Side-chain substitutions in a minibinder against PyrR

The target is the bacterial bifunctional protein PyrR.

Target sequence: MEQGKQVLMQGEEVQRTISRMAHEIVEKNGGTENLALIGIRSKGAHLVRRIAGKIEKLNGITPPVGIIDITPYRDDIERVGKLAEPPSMNLPVSVHEKTVVLVDDVIYRGRTIRAALELVSQLGKPRRVLVAILVDRGERELPIKADIVGKNVRVADSQRVNVLLQESDGVDQVTVTEFRQRK

Starting binder sequence: MENLEYFHEEMKEFLKNEKYLKEFKEALKEFLKEKGLENDPEFQKILKGEFEPVVKDYEAFKKLAPNIQFRLFIAFSQFYEKIKKKEKNQ

Modelled complex:
Amino acid sequence: MEQGKQVLMQGEEVQRTISRMAHEIVEKNGGTENLALIGIRSKGAHLVRRIAGKIEKLNGITPPVGIIDITPYRDDIERVGKLAEPPSMNLPVSVHEKTVVLVDDVIYRGRTIRAALELVSQLGKPRRVLVAILVDRGERELPIKADIVGKNVRVADSQRVNVLLQESDGVDQVTVTEFRQRK
Amino acid sequence: MENLEYFHEEMKEFLKNEKYLKEFKEALKEFLKEKGLENDPEFQKILKGEFEPVVKDYEAFKKLAPNIQFRLFIAFSQFYEKIKKKEKNQ
């Protein structure tokens, strides 16, 4: 679907944005100590690995990286009910007493972040949680704000923000397209 | 203290509506029961007499342990979503 396609970022701008987000994470944490990065599948997994790589180049230490898949919980947290059940997770270290940074590509309604926070709270007691989002599209249904934002945009409910990354799509690009109307 | 302060300001503004304040307190009780937290000492203190200070004053909210703050965020966001859904359907 390419109707009404608008390119917000591409190529080197995406790379520079991710690098800036990595710098902001290190600055907010005061270094790499007690830092844990958690990418939310699918695009957050790619972003978090890039961020960790940038932090390693900046500070000589790769922070712990985890990947979570919240797909089973995303749309119907109150209906499927339980984040009490273990997700598929690749987290090599504890979240306990850490600054945990949740990384995702787009924040829209905030449900993904809510599900991720519920999961992290079940895994341990972090000191704090920061939310790092490549694109914040503004209109949310939930009262949540990203702490580190790659780009702020304003889009209509009829529009979709698409994040394309080399790892999955062969190109680094952020676009806005129209939904096809009427289910 | 970045995203939790934003959350708390949104919660405070929303709960200026006294009907919603009362309804959220009940929703929080149900949420805690569902999570097996109804006997948690900190939540008991909140429900007993610290509920309004916690939801209306960020300094009181900020003194809570982070896991309590996160549970309040989750409970309120579920409540908020339900209210907004009802308003949209009317």
């Amino acid at each position: 679907m390419e109707q009404g396609k608008q390119v917000l970022m591409q190529g080197e701008e995406v790379q520079r944005t991710i690098s800036r987000m990595a710098h902001e994470i290190v600055e907010k944490n005061g270094g790499t100590e007690n830092l844990a990065l958690i990418g939310i599948r699918s695009k957050g997994a790619h972003l978090v690995r890039r961020i960790a790589g940038k932090i390693e180049k900046l500070n000589g230490i790769t922070p712990p990286v985890g990947i979570i898949d919240i797909t089973p919980y995303r749309d119907d947290i109150e209906r499927v009910g339980k984040l009490a059940e273990p997700p598929s997770m690749n987290l090599p270290v504890s979240v306990h007493e850490k600054t945990v940074v949740l990384v995702d590509d787009v924040i829209y309604r905030g449900r993904t972040i809510r599900a991720a926070l519920e999961l992290v709270s079940q895994l341990g007691k972090p000191r704090r949680v920061l939310v790092a989002i490549l694109v914040d599209r503004g209109e949310r249904e939930l009262p949540i704000k990203a702490d580190i934002v790659g780009k702020n945009v304003r889009v209509a409910d009829s529009q979709r923000v698409n994040v394309l990354l080399q790892e999955s799509d062969g190109v680094d690009q952020v676009t806005v397209t129209e939904f096809r109307q009427r289910k | 203290m970045e995203n939790l302060e934003y959350f708390h300001e949104e919660m405070k503004e929303f709960l200026k509506n006294e009907k919603y304040l009362k309804e959220f307190k009940e929703a929080l009780k149900e949420f805690l029961k569902e999570k097996g937290l109804e006997n948690d000492p900190e939540f008991q203190k909140i429900l007993k007499g610290e509920f309004e200070p916690v939801v209306k004053d960020y300094e009181a909210f900020k003194k809570l342990a982070p896991n309590i703050q996160f549970r309040l965020f989750i409970a309120f966001s579920q409540f908020y979503e339900k209210i907004k859904k009802k308003e949209k359907n009317q």

Every structure and every effect described here rests on computational prediction, not on measurement.

Candidate 1. The first substitution is K35→R, in helix 2 of the binder, where the lysine forms a salt bridge with the target's E118. The binder bearing K35→R is predicted to outperform the starting design, and it becomes the current lead. The arginine keeps the salt bridge and also reaches the target's G81, while the binder's N3 comes against the target's K145. The longer side chain and its broad guanidinium group probably make it easier to hold the carboxylate while covering a little more surface.

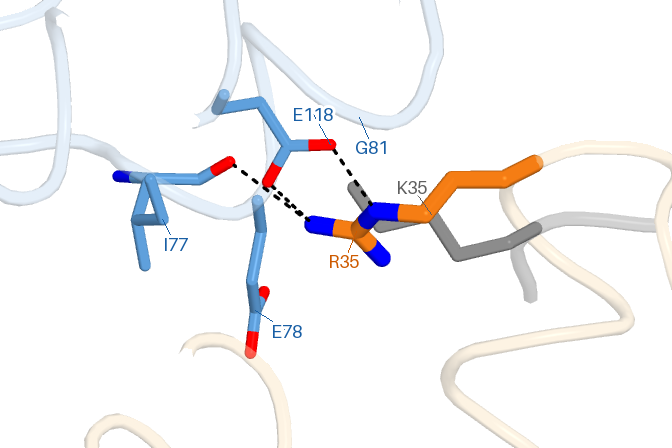
K35→R, with the old side chain in gray, the new one in orange, and target residues I77, E78, G81 and E118 in blue. In every panel, a dashed line is a polar contact in that particular model; the discussion ignores those that don't recur across predictions.

Candidate 2. Q78→Y changes a glutamine in the binder's helix 6 that rests against the target's I77. Think of this one as an upgrade to predicted binding, and it is carried forward. The tyrosine lies against the target's R114 instead. An aromatic ring offers a flat face to a long arginine side chain, a common pairing at interfaces and a plausible source of the gain.

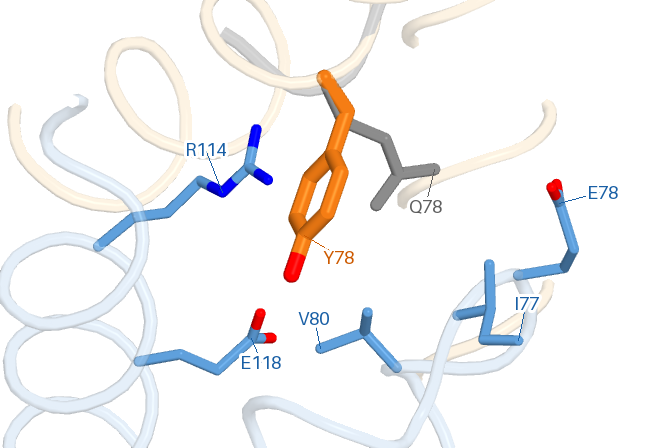
Q78→Y, shown with target residues I77, E78, V80, R114 and E118.

Candidate 3. Two binder phenylalanines change together, F7→M in helix 1 and F70→I in helix 6. F7 only grazes the target's P143, whereas F70 lies across its P126, R128 and V129. With this pair, modelled binding improves, and both substitutions join the current lead. M7 still only grazes P143, but I70 now meets the target's L117 and S121 along with V129. Its neighbours in the binder adjust too: N67 trades the target's K125 for S121, F73 trades L117 for P143, and I74 picks up R114. A compact branched residue at 70 may let helix 6 sit better against the target helix that carries L117 and S121, although neither substitution is tested alone and the credit cannot be divided.

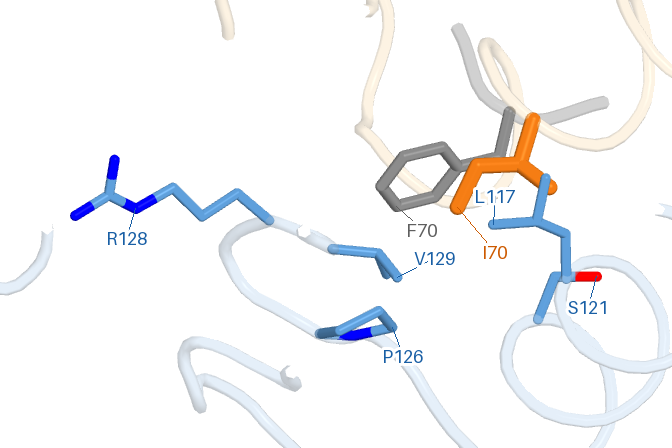
F70→I, shown with target residues L117, S121, P126, R128 and V129.

Candidate 4. Y78→W enlarges the binder's ring at 78, which by now touches both I77 and R114 of the target. Applied to this binder, the substitution is predicted to be neutral for binding, so the tyrosine stays. Tryptophan keeps both contacts and adds the target's E78. Elsewhere, the binder's N67 regains the target's K125 and its I70 loses S121. Tyrosine seems to supply as much aromatic surface as this site can use.

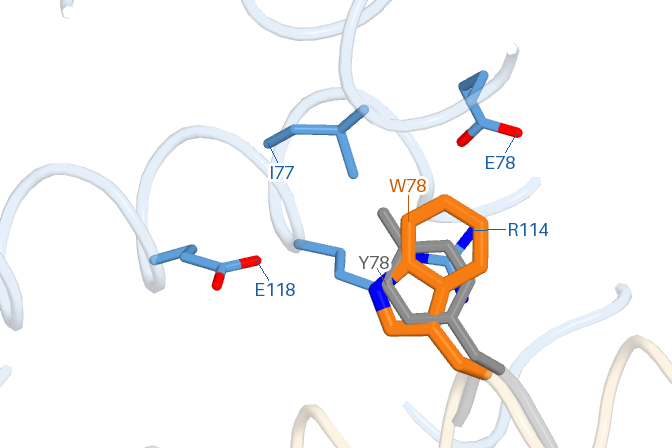
Y78→W beside the target's I77, E78, R114 and E118.

Candidate 5. I74→V trims a carbon from a residue of the binder's helix 6 that sits against the target's R114, L117 and E118. In the prediction, the valine version outperforms the current lead and takes its place. V74 stays on R114 and E118 but no longer reaches L117. A smaller side chain might ease the fit between the helices, but the contacts alone do not explain the gain.

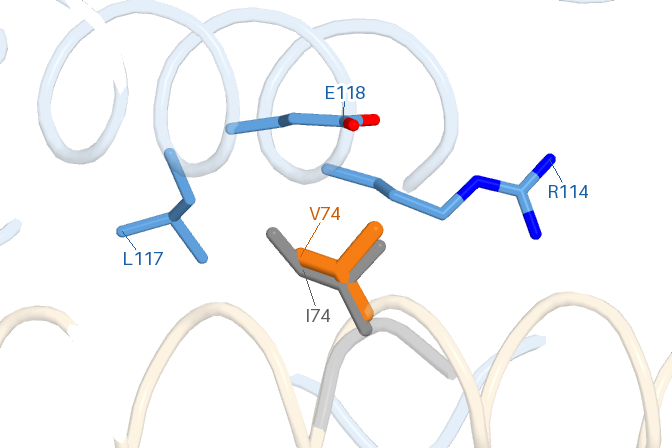
I74→V beside the target's R114, L117 and E118.

Candidate 6. R71→E reverses a charge on the binder's helix 6, where the arginine leans on the target's S121. This counts as a downgrade to predicted binding, and R71 is retained. The glutamate still touches S121 and hydrogen bonds to it, and the binder's Y78 now touches and hydrogen bonds to the target's E118. Against that, the binder's I70 comes away from S121 and its V74 from the target's R114. The lost packing may outweigh the new hydrogen bonds, and a negative charge is probably unwelcome on the face that meets E118.

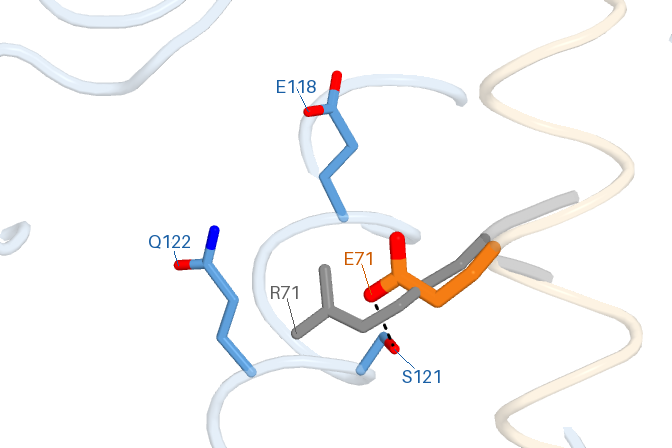
R71→E, with the target's E118, S121 and Q122.

Candidate 7. P66→V replaces a proline in the binder's helix 6 that contacts the target's R127. Here computed binding improves, and the valine is carried forward. It touches the target's P126 as well as R127, and helix 1 of the binder responds. N3 gives up a hydrogen bond to the backbone of the target's K145 in favor of bonds to the V129 backbone and to D147, and M7 reaches the target's I144. The benefit may come from better cover of the P126 loop, from the reseating of helix 1, or from both.

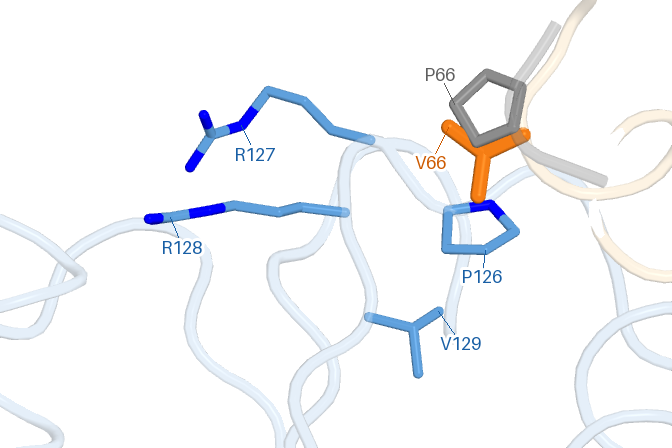
P66→V, with the target's P126, R127, R128 and V129.

Candidate 8. N67→W puts a large aromatic group at the next position of the binder, where asparagine touches the target's S121 and K125. The substitution is expected to be neutral for binding, and the current lead stands. Tryptophan meets the same residues, and the binder's R71 gains a hydrogen bond to S121. The extra bulk finds no new partner, which may be why it adds nothing.

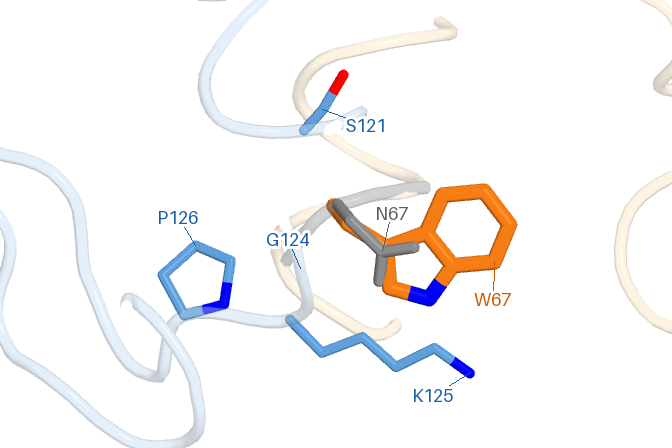
N67→W, shown with target residues S121, G124, K125 and P126.

Candidate 9. Y6→F removes the hydroxyl from a tyrosine in the binder's helix 1 that lies along the target's P143, I144 and K145. The binder bearing Y6→F is predicted to perform like the current lead, which keeps its tyrosine. Phenylalanine covers the same stretch of loop, suggesting that the ring does the work and the hydroxyl is dispensable.

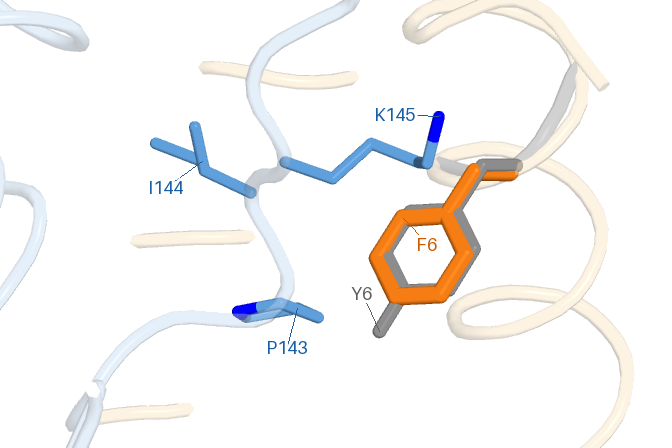
Y6→F beside the target's P143, I144 and K145.

Candidate 10. V74→I restores the binder's original isoleucine where valine now contacts the target's R114 and E118. Think of it as a neutral substitution for predicted binding; V74 stays. The isoleucine touches the same residues, this time without reaching the target's L117. The reversal does not undo the gain of candidate 5, so the advantage of valine may depend on the surroundings, which now include the binder's V66.

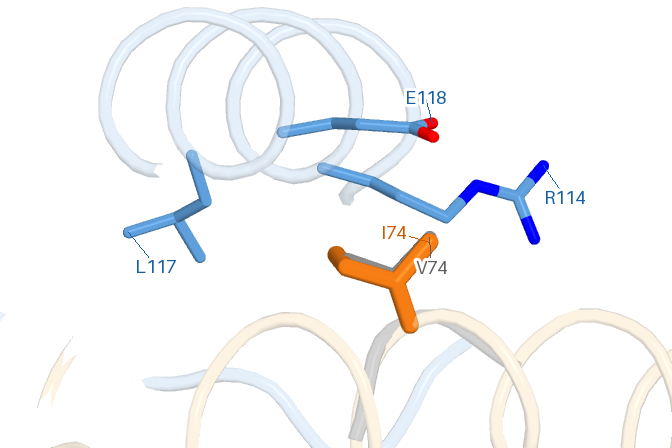
V74→I, with the target's R114, L117 and E118.

Candidate 11. N3→Q lengthens a well-connected residue in the binder's helix 1. The asparagine hydrogen bonds to the backbone of the target's V129, and it sits against D147, bonding to it through both side chain and backbone. Modelled binding is essentially unaffected, and N3 remains. Glutamine keeps the hydrogen bonds to D147 but exchanges the V129 backbone for that of the target's K145, against which it also rests. It looks like an even trade of one backbone partner for another.

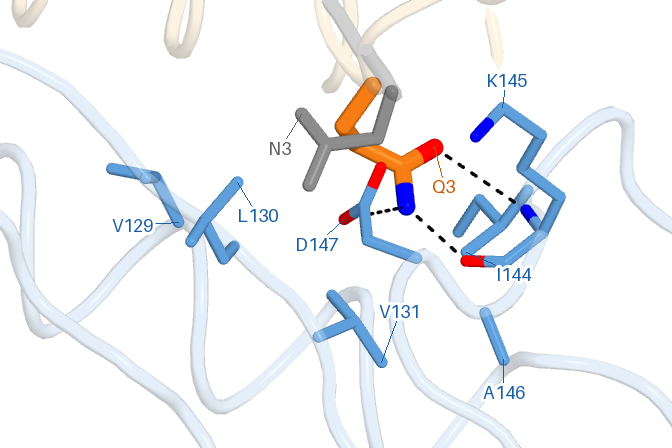
N3→Q amid target residues including V129, I144, K145 and D147.

Candidate 12. N67→Q makes the same one-carbon extension at the binder asparagine that touches the target's S121 and K125. Applied to the current lead, it is predicted to make no real difference to binding, and it is not adopted. Glutamine keeps those contacts and hydrogen bonds to the target backbone at S121 and G124, while the binder's R71 also bonds to the S121 backbone. These bonds may do little more than replace ones the same groups would make with water.

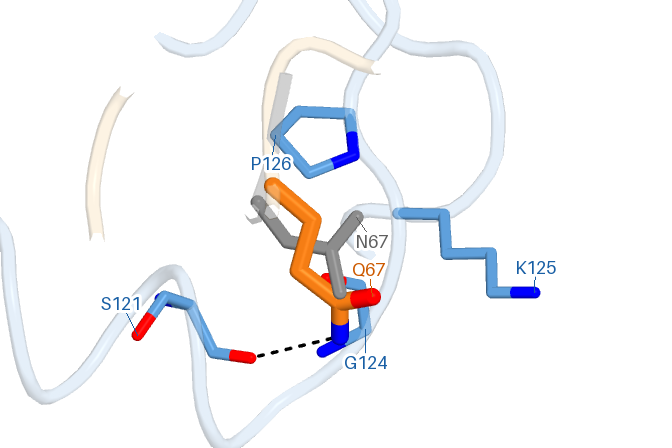
N67→Q, with the target's S121, G124, K125 and P126.

Candidate 13. N3→Y and E81→Y place tyrosines in helices 1 and 6 of the binder. N3 holds its hydrogen bonds to the target's V129 and D147. E81 forms salt bridges with the target's R111 and R114 and touches L142, though it also lies near the like charge of E141. The binder bearing both is predicted to fall far short of the current lead, and the pair is dropped. Y3 spreads over the target's L117, V129, L130, V131 and D147, but of its hydrogen bonds only the one from its backbone to D147 survives. Y81 touches the target's I77 and E141, and the salt bridges are gone. Broader contact apparently cannot repay the loss of these polar interactions, though either substitution could account for most of the damage.

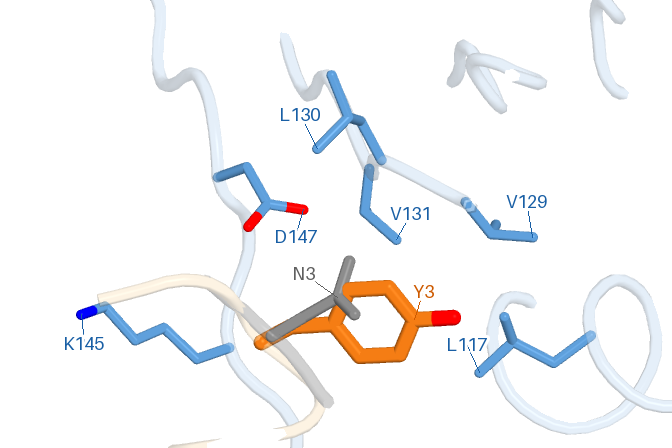
N3→Y, shown with target residues L117, V129, L130, V131, K145 and D147.

Candidate 14. V66→Y and Y80→H both fall in the binder's helix 6, where V66 contacts the target's P126 and R127, and Y80 its L142 and P143. Together they amount to a downgrade in predicted binding, and neither is kept. Y66 extends over the target from P126 to V129 and hydrogen bonds to the V129 backbone, and the binder's Y78 gains the target's E78. H80 keeps P143 but loses L142. The smaller, more polar histidine may cover that hydrophobic loop poorly, or tyrosine may be too bulky at 66; the paired change cannot separate these explanations.

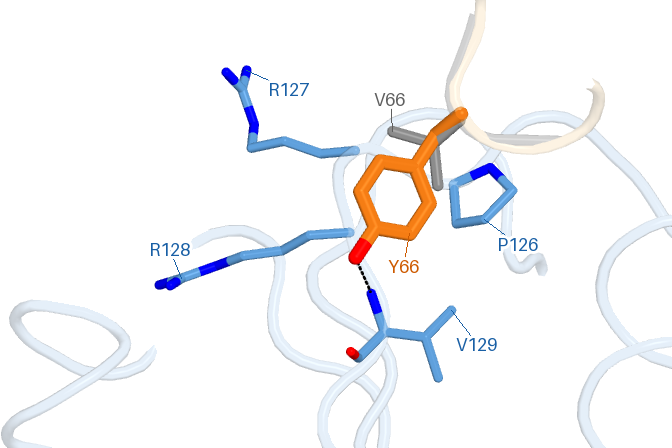
V66→Y beside the target's P126, R127, R128 and V129.

Candidate 15. I70→V shortens the binder side chain that sits against the target's L117 and S121. On this substitution, computed binding is about unchanged, and I70 stays. Valine reaches the same residues, so the extra carbon of isoleucine appears to matter little.

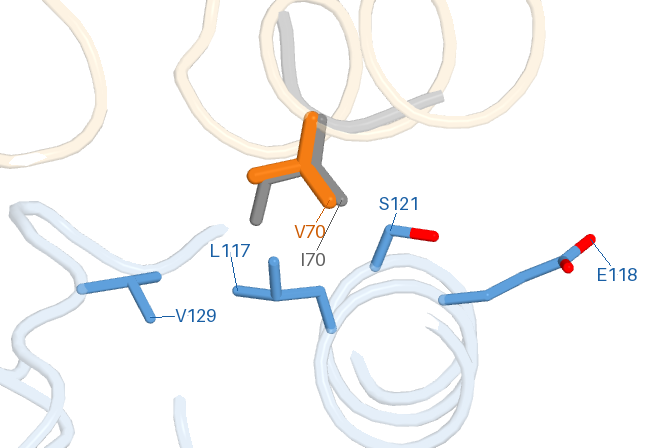
I70→V, with the target's L117, E118, S121 and V129.

Candidate 16. E2→D shortens an acidic residue in the binder's N-terminal loop, which forms a salt bridge with the target's R128 and touches L130. The change is predicted to be neutral for binding, and E2 is retained. Aspartate preserves the salt bridge, loses L130 and sits near the like charge of the target's D147. Those drawbacks seem to cost little, perhaps because the pairing with R128 survives.

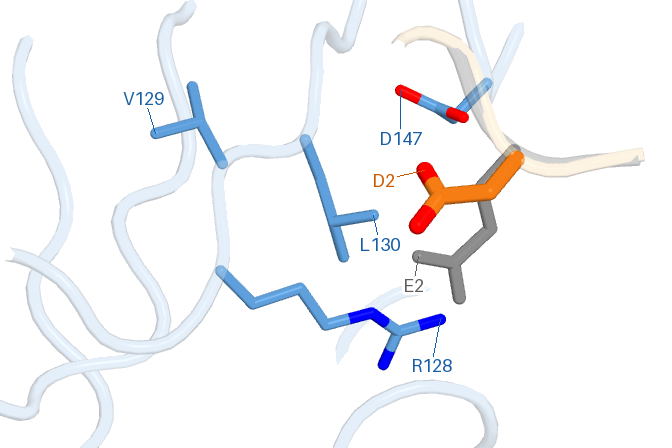
E2→D, shown with target residues R128, V129, L130 and D147.

The best design overall is candidate 7, which carries F7→M, K35→R, P66→V, F70→I, I74→V and Q78→Y. It ranks far above the starting design in predicted binding, and its interface is modelled with confidence.

Final binder sequence: MENLEYMHEEMKEFLKNEKYLKEFKEALKEFLKERGLENDPEFQKILKGEFEPVVKDYEAFKKLAVNIQIRLFVAFSYFYEKIKKKEKNQ

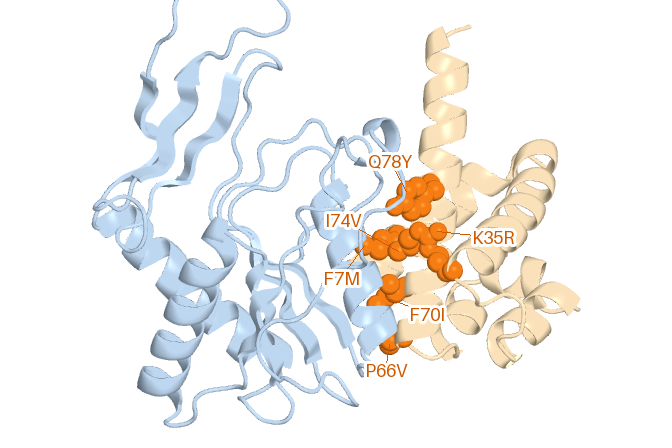
The final complex, with the target in pale blue, the binder in pale orange, and the side chains that differ from the start as orange spheres.

Against PyrR, the predictions favor an interface carried mainly by helices 1 and 6 of the binder. Along helix 6 they favor compact, branched hydrophobic residues: valine at 66 against the target's P126 and R127, and valine or isoleucine at 70 and 74 against the helix running from R114 to S121. An aromatic residue at binder position 78, either tyrosine or tryptophan, suits the target's R114. The target loop from L142 to K145 is covered by the binder's Y6, M7, F73 and Y80, and at position 6 a plain phenyl ring suffices.

Around this packing, the favored designs match polar groups to the target. Binder position 35 does better with arginine than lysine opposite E118, position 2 takes either acid opposite R128, and position 3 takes either amide opposite D147. The binder's S77 hydrogen bonds to the target's R114, and its E81 pairs with R111 and R114. The predictions argue against glutamate at binder position 71, against replacing N3 and E81 together with tyrosines, and against combining tyrosine at 66 with histidine at 80. They give no reward for extra bulk or hydrogen bonds at 67, so added contacts alone are a poor reason to keep a substitution.